User: The target is a RelE/ParE family toxin from a type II toxin-antitoxin system of Pseudomonadota, and the binder is a nanobody.

Target sequence: MPSSIESALFRKLEILDAAQAESDLRIPPGNRFEHLEGNLKGWCSIRVNKQYRLIFQWVDGVALNTYLDPHRY

Starting design: QLQLVESGGGLVQAGGSLRLSCTASGSAYYMGWFRQGPGKEREFVAVINIARGQTYYVDSVKGRFTISRDNAKNTLYLQMNSLKSEDTAVYYCAAVISADSDERYWGKGTRVTVSS

Backbone model:
Amino acid sequence: MPSSIESALFRKLEILDAAQAESDLRIPPGNRFEHLEGNLKGWCSIRVNKQYRLIFQWVDGVALNTYLDPHRY
Amino acid sequence: QLQLVESGGGLVQAGGSLRLSCTASGSAYYMGWFRQGPGKEREFVAVINIARGQTYYVDSVKGRFTISRDNAKNTLYLQMNSLKSEDTAVYYCAAVISADSDERYWGKGTRVTVSS
């Protein structure tokens, strides 16, 4: 089976699609849900794997402008 | 078995635009685009949740690519603007038919070549 990044990505997208509140995004703890700072103030993130995260804006229960973003954890 | 047929690939100069199409033989939960450049592993480009309309992109195509769908034609689109040489790849349409399934369906791919 090829790389697990594709499986991890779809699992995290399903979490974003199903979430109704920010508290839903903190589960499981491996999501490492954060409100970002600096030039990404106003954005949130959840972890996909060691090299990637999803960054998005959380507005009225919906993840908007969601991007798969390189990030080292 | 879901069948996916891509079209719209071709040769284009840097800064140009292309629109890829993918016609599906049935319903899917997610549909999207992946690409594989020369000597590289396949990478995620964009995906849409069919029922909810939520879209997701890799950062490197932010603001340049737009994924969309025409449910009446069961067709997925990728509008690619401001193309760069690093966008050169075979683009694969992909689908997931259920949230609980590991099965992913792939088209045969359509080649995009961006020349400088």

How does this design sit on the toxin?

Expert: It covers a helix and a neighbouring strand. Numbering runs sequentially along each chain, without an antibody scheme. On the helix, binder Tyr30, Phe34, Val47, Val96 and Arg104 surround target Phe10. Binder Tyr30, Asn49 and Tyr56 hydrogen-bond to target Asp17, while Arg42 and Arg104 form salt bridges with target Glu6. Along the strand, binder Tyr57 and Asp59 pair backbone to backbone with the target.

All structures and binding outcomes here are computed estimates, and none has been measured.

User: Binder Ala99 only grazes target Glu14. With lysine in place of Ala99, is the binder predicted to hold on more firmly?

Expert: Yes, more firmly, and this mutant becomes the best design so far. Lys99 rests against target Glu14, and binder Tyr29 gains packing and a hydrogen bond there. A long, positive side chain probably suits this acidic spot.

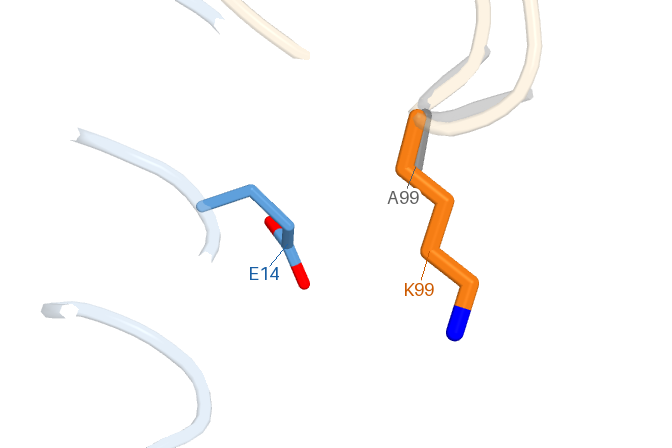
Lysine in place of Ala99 beside target Glu14, with the old side chain gray, the new one orange and target residues blue. Here and below, any dashes link polar atoms that lie close in one sampled model; a bond that most other predictions lack is treated as absent in the text.

User: Binder Tyr30 lies against target Phe10 and Leu13 and hydrogen-bonds to Asp17 and the Glu14 backbone. Isoleucine in place of Tyr30: good or bad for binding?

Expert: Bad; predicted binding drops sharply. No reliable bound arrangement emerges. A shorter, branched side chain probably cannot cover the surface that the ring does.

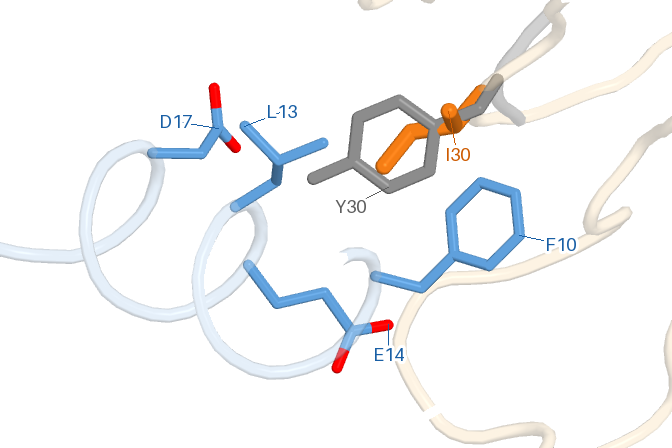
Isoleucine in place of Tyr30, with target Phe10, Leu13, Glu14 and Asp17.

User: Binder Arg52 touches target Asp17 and bonds to its backbone. Binder Tyr56 touches target Leu13, Asp17 and Thr66 and hydrogen-bonds to Asp17. Does asparagine in place of Arg52, with glutamine in place of Tyr56, weaken or strengthen the grip?

Expert: It greatly weakens the modelled grip and leaves the binder's placement uncertain. Lost support around target Asp17 is plausible, but this mutant cannot separate the two edits.

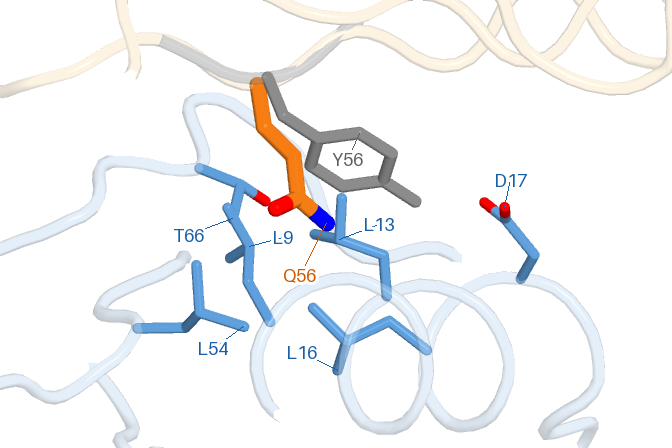
Glutamine in place of Tyr56, overlaid on the earlier design's pose, near target Leu13, Leu16, Asp17 and Thr66.

User: Binder Tyr29 touches and hydrogen-bonds to target Glu14, and binder Asn49 does likewise with target Asp17. With arginine in place of Tyr29 and alanine in place of Asn49, is binding expected to hold, rise or fall?

Expert: It is expected to fall. Arg29 forms a salt bridge with target Glu14, but Ala49 makes no lasting contact. Binder Tyr30 also loses its bond to the target backbone, and binder Tyr56 its packing against target Asp17. Together these losses seem to outweigh the new charge pair.

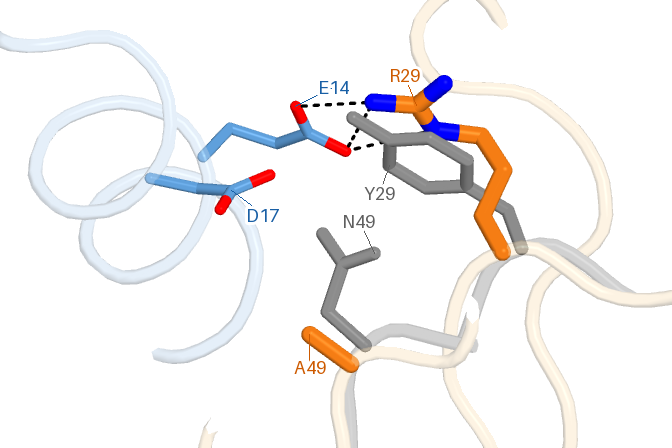
Arginine in place of Tyr29 and alanine in place of Asn49, with target Glu14 and Asp17.

User: Binder Tyr29 and Tyr30 together reach target Phe10, Leu13, Glu14 and Asp17. Would histidine in place of each give a firmer hold?

Expert: No, the predicted hold is far weaker, with no dependable bound structure. Smaller, more polar rings may cover the helix poorly, though neither edit is isolated.

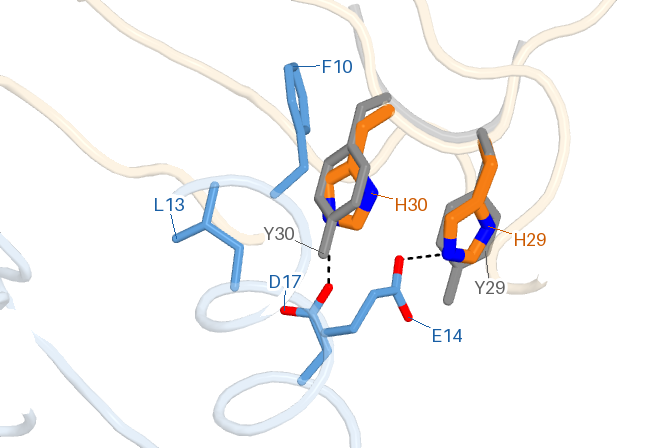
Histidine in place of both Tyr29 and Tyr30, with target Phe10, Leu13, Glu14 and Asp17.

User: Lysine in place of Tyr56, whose ring meets target Leu13, Asp17 and Thr66: good idea or bad?

Expert: Bad; computed binding falls steeply. Yet Lys56 forms a salt bridge with target Asp17 and touches Leu13, Leu16 and Thr66, while binder Arg52 gains a salt bridge with target Glu14. These contacts do not explain the loss. Perhaps a flexible chain fills the site less well than a rigid ring.

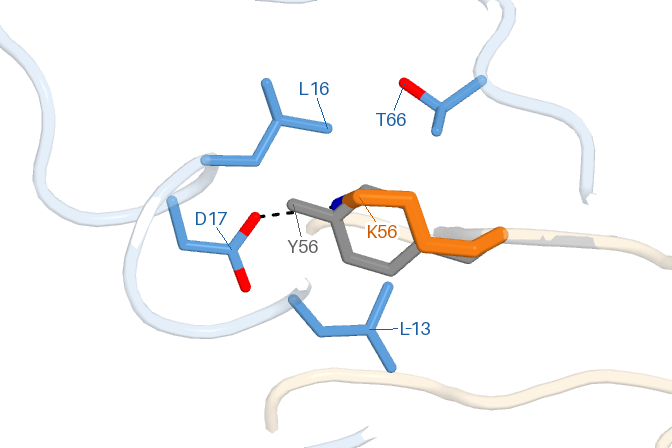
Lysine in place of Tyr56, with target Leu13, Leu16, Asp17 and Thr66.

User: Binder Thr55 hardly reaches target Thr66. Does glutamine in place of Thr55 loosen or tighten the grip?

Expert: Neither, the predicted grip is essentially unchanged, so the edit is not kept. Gln55 stays just as marginal, although binder Arg104 picks up contact with target Pro2.

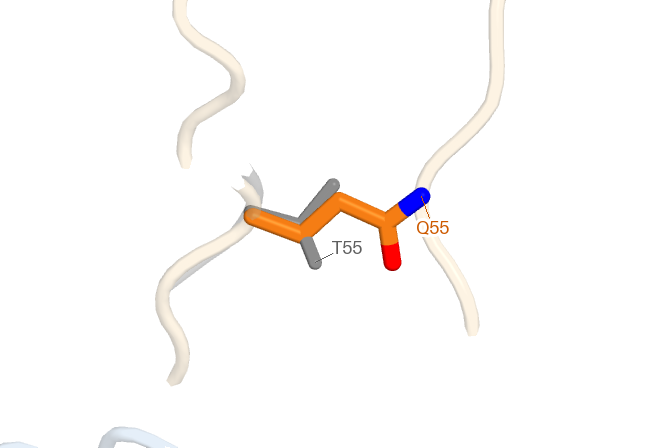
Glutamine in place of Thr55, with no target residue near enough to draw.

User: Binder Arg104 pairs with target Glu6, leans on Phe10, and hydrogen-bonds to Ser7 and the Ser3 backbone. Should isoleucine in place of Arg104 keep, gain or lose binding?

Expert: It is predicted to lose binding. Ile104 lies against target Glu6, Ser7 and Phe10, but cannot make the salt bridge or side-chain hydrogen bonds, which probably matter in this design.

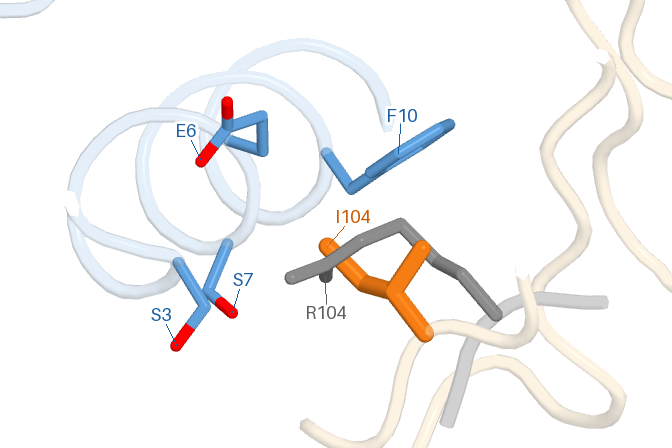
Isoleucine in place of Arg104, with target Ser3, Glu6, Ser7 and Phe10.

User: Back at the fringe near target Thr66, would leucine in place of Thr55 make the binder hold more firmly?

Expert: No, it is modelled to hold about as firmly as before, and threonine stays. Leucine, like glutamine, only brushes target Thr66, suggesting that this side chain contributes little.

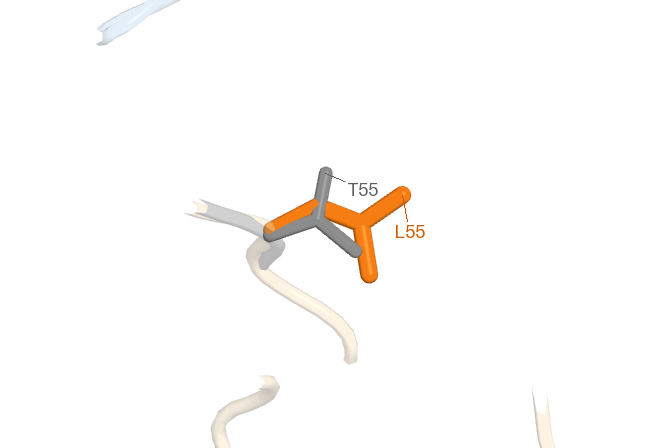
Leucine in place of Thr55, with no target residue within drawing range.

User: Threonine in place of Tyr30, the ring spanning target Phe10, Leu13, Glu14 and Asp17: helpful or harmful?

Expert: Harmful; predicted binding is far worse, and the binder finds no convincing position. A hydroxyl on a short side chain apparently cannot stand in for the aromatic ring.

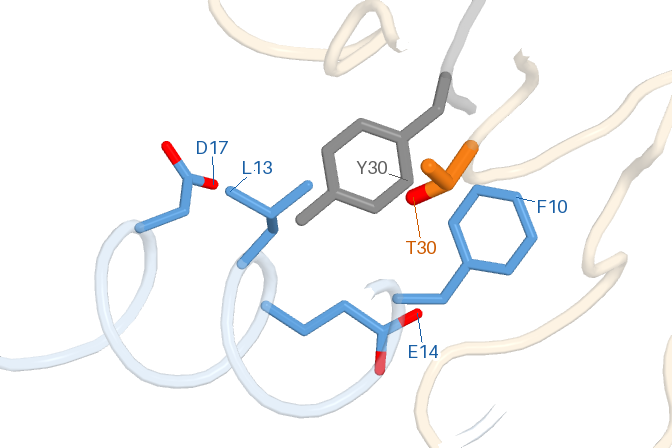
Threonine in place of Tyr30, with target Phe10, Leu13, Glu14 and Asp17.

User: Binder Gln54 skims target Asp17, Val62 and Ala63. Does isoleucine in place of Gln54 weaken or strengthen the grip?

Expert: Neither, the computed grip holds steady, and the edit is set aside. Ile54 skims the same residues. Binder Val58 gains contact with target Leu68 while binder Asn49 loses packing against target Asp17, possibly an even trade.

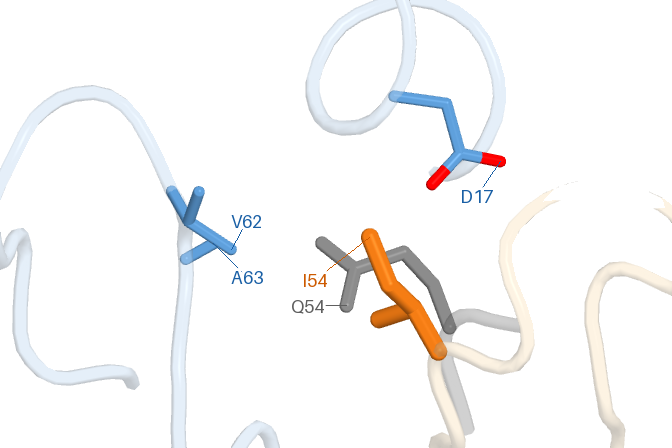
Isoleucine in place of Gln54, with target Asp17, Val62 and Ala63.

User: Binder Tyr29 engages target Glu14, and binder Arg104 reaches target Ser3, Glu6, Ser7 and Phe10. What is expected from histidine in place of Tyr29 plus serine in place of Arg104: a gain, a loss or neither?

Expert: A large loss of binding is expected. His29 keeps a hydrogen bond to target Glu14, but Ser104 merely grazes target Pro2. Binder Tyr57 also loses its backbone pairing with target Thr66 and Leu68, so the two edits together may unsettle the wider interface.

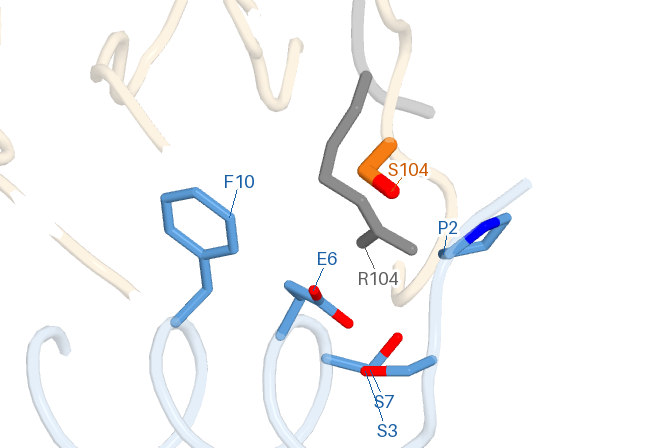
Serine in place of Arg104, with target Pro2, Ser3, Glu6, Ser7 and Phe10.

User: Binder Tyr56 sits against target Leu13 and Thr66 and hydrogen-bonds to Asp17. Would phenylalanine in place of Tyr56 hold the target more firmly?

Expert: No, far less firmly in the prediction, which gives no trustworthy placement. Only the hydroxyl is removed, so its bond to target Asp17, or its polarity more generally, appears important here.

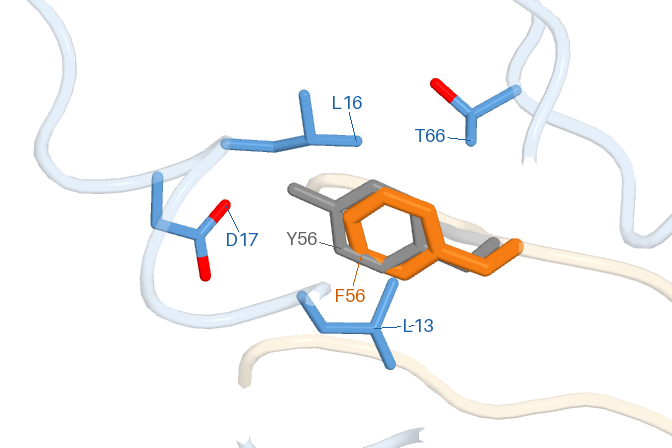
Phenylalanine in place of Tyr56, with target Leu13, Leu16, Asp17 and Thr66.

User: Binder Asp100 has no stable target contact. Glycine in place of Asp100: good or bad for binding?

Expert: Good; predicted affinity rises, and Gly100 joins Lys99 in the best design so far. Its backbone hydrogen-bonds to target Glu14. Binder Tyr30 gains packing against that glutamate, while binder Tyr29 loses its hydrogen bond to it and Lys99 its packing. Removing a negative charge near the acidic helix probably helps, as may glycine's flexibility.

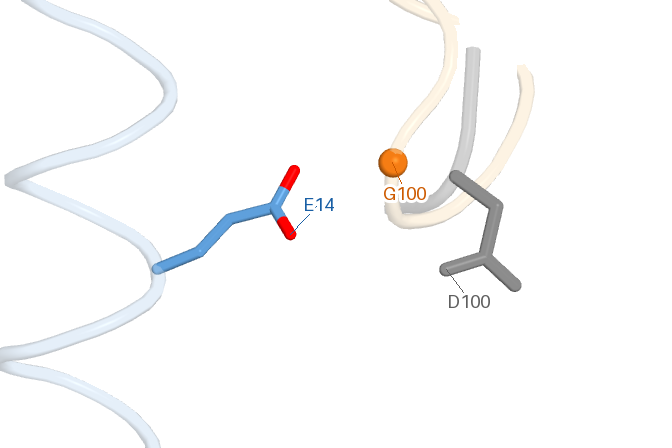
Glycine in place of Asp100, with target Glu14.

User: Binder Tyr30 now touches target Phe10 and Glu14 and bonds to Asp17 and the Glu14 backbone. Binder Gln54 bonds to the backbone of target Ala63. Does phenylalanine in place of Tyr30, with isoleucine in place of Gln54, weaken or strengthen the grip?

Expert: It strengthens the modelled grip, and both edits enter the best design so far. Phe30 covers target Phe10, Leu13 and Glu14, and Ile54 meets target Val62. Around target Asp17, binder Tyr29 gains packing and a hydrogen bond, while binder Tyr56 loses its hydrogen bond and Asn49 and Arg52 lose packing. Better nonpolar contact may explain the gain. Ile54 alone is neutral in an earlier design, which hints at Phe30, but no mutant isolates that edit.

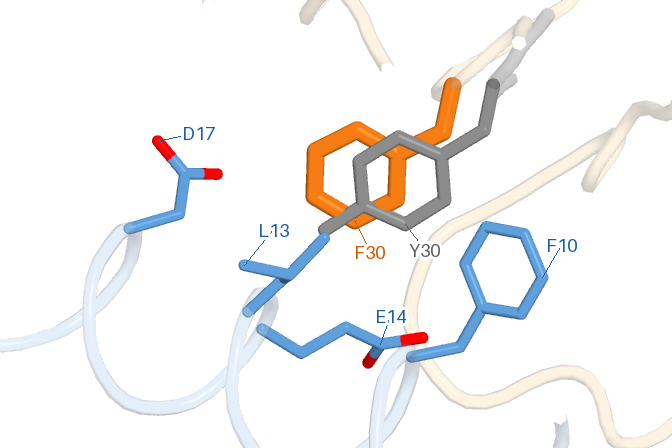
Phenylalanine in place of Tyr30, with target Phe10, Leu13, Glu14 and Asp17.

User: Binder Tyr56 still rests on target Leu13 and Thr66. Is aspartate in place of Tyr56 likely to keep, gain or lose binding?

Expert: It is predicted to lose a great deal. Asp56 keeps both contacts and bonds to the backbone of target Tyr67, but binder Val47 loses target Phe10 and Leu13, and binder Phe30 loses target Glu14. A small, charged group probably fits badly among the target's leucines.

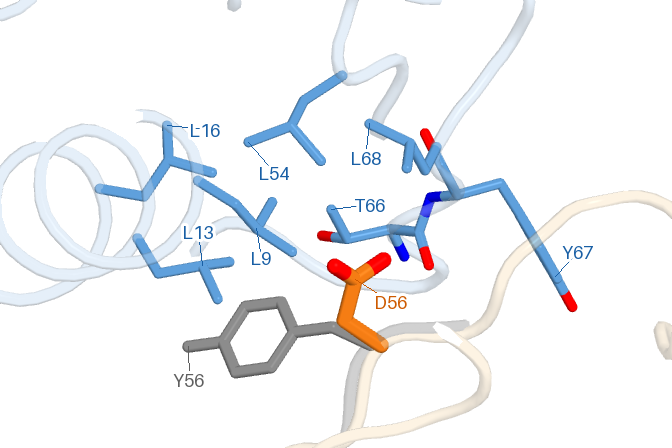
Aspartate in place of Tyr56, with target Leu9, Leu13, Leu16, Thr66 and Tyr67.

User: In the best design so far, binder Arg104 contacts only target Phe10. Would methionine in place of Arg104 give a firmer hold?

Expert: No, the predicted hold is about the same, so arginine stays. Met104 touches target Phe10 and Pro2. With no salt bridge to lose in this design, a long nonpolar chain seems sufficient.

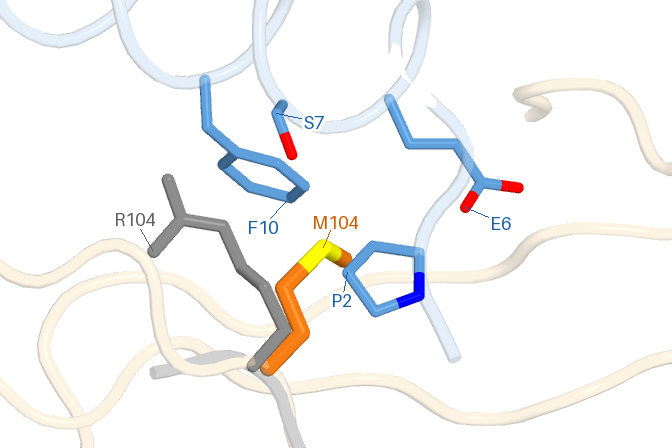
Methionine in place of Arg104, with target Pro2, Glu6, Ser7 and Phe10.

User: Which design ranks highest overall?

Expert: The one with lysine in place of Ala99, glycine in place of Asp100, phenylalanine in place of Tyr30 and isoleucine in place of Gln54. Its predicted binding is far better than the starting design's, and its interface is modelled with confidence.

Final design: QLQLVESGGGLVQAGGSLRLSCTASGSAYFMGWFRQGPGKEREFVAVINIARGITYYVDSVKGRFTISRDNAKNTLYLQMNSLKSEDTAVYYCAAVISKGSDERYWGKGTRVTVSS

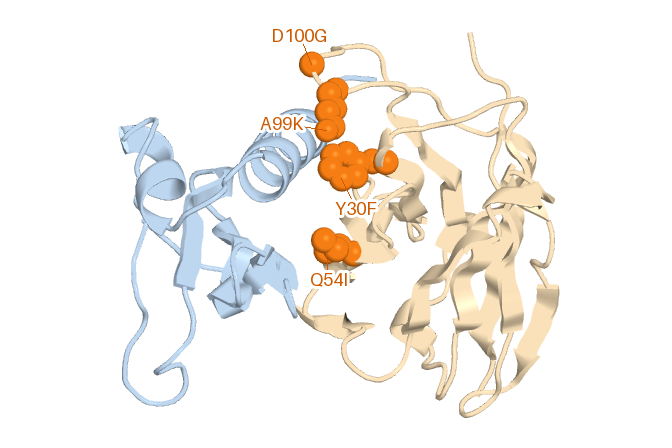
The whole final complex, with the target pale blue, the binder pale orange and side chains that differ from the start as orange spheres.

User: What does this target want from a binder?

Expert: The predictions favor nonpolar cover over target Phe10 and Leu13, polar partners for its Glu6, Glu14 and Asp17, and backbone pairing along its strand through binder Tyr57 and Asp59.

Binder positions 30 and 56 appear to carry much of the interface. Position 30 favors a large aromatic ring, with no apparent need for a hydroxyl. Position 56 favors tyrosine over every replacement tried, even phenylalanine, although its bond to target Asp17 is absent from the final design. Near target Glu14, the binder does best with lysine at 99 and glycine at 100. Position 104 suits a long side chain reaching target Phe10, while 54 and 55 tolerate the changes tried.

The predictions argue against shrinking the ring at 30, replacing Tyr56, putting a short side chain at 104, or leaving aspartate at 100. They also caution against trusting a new salt bridge to repay the loss of a well-seated ring.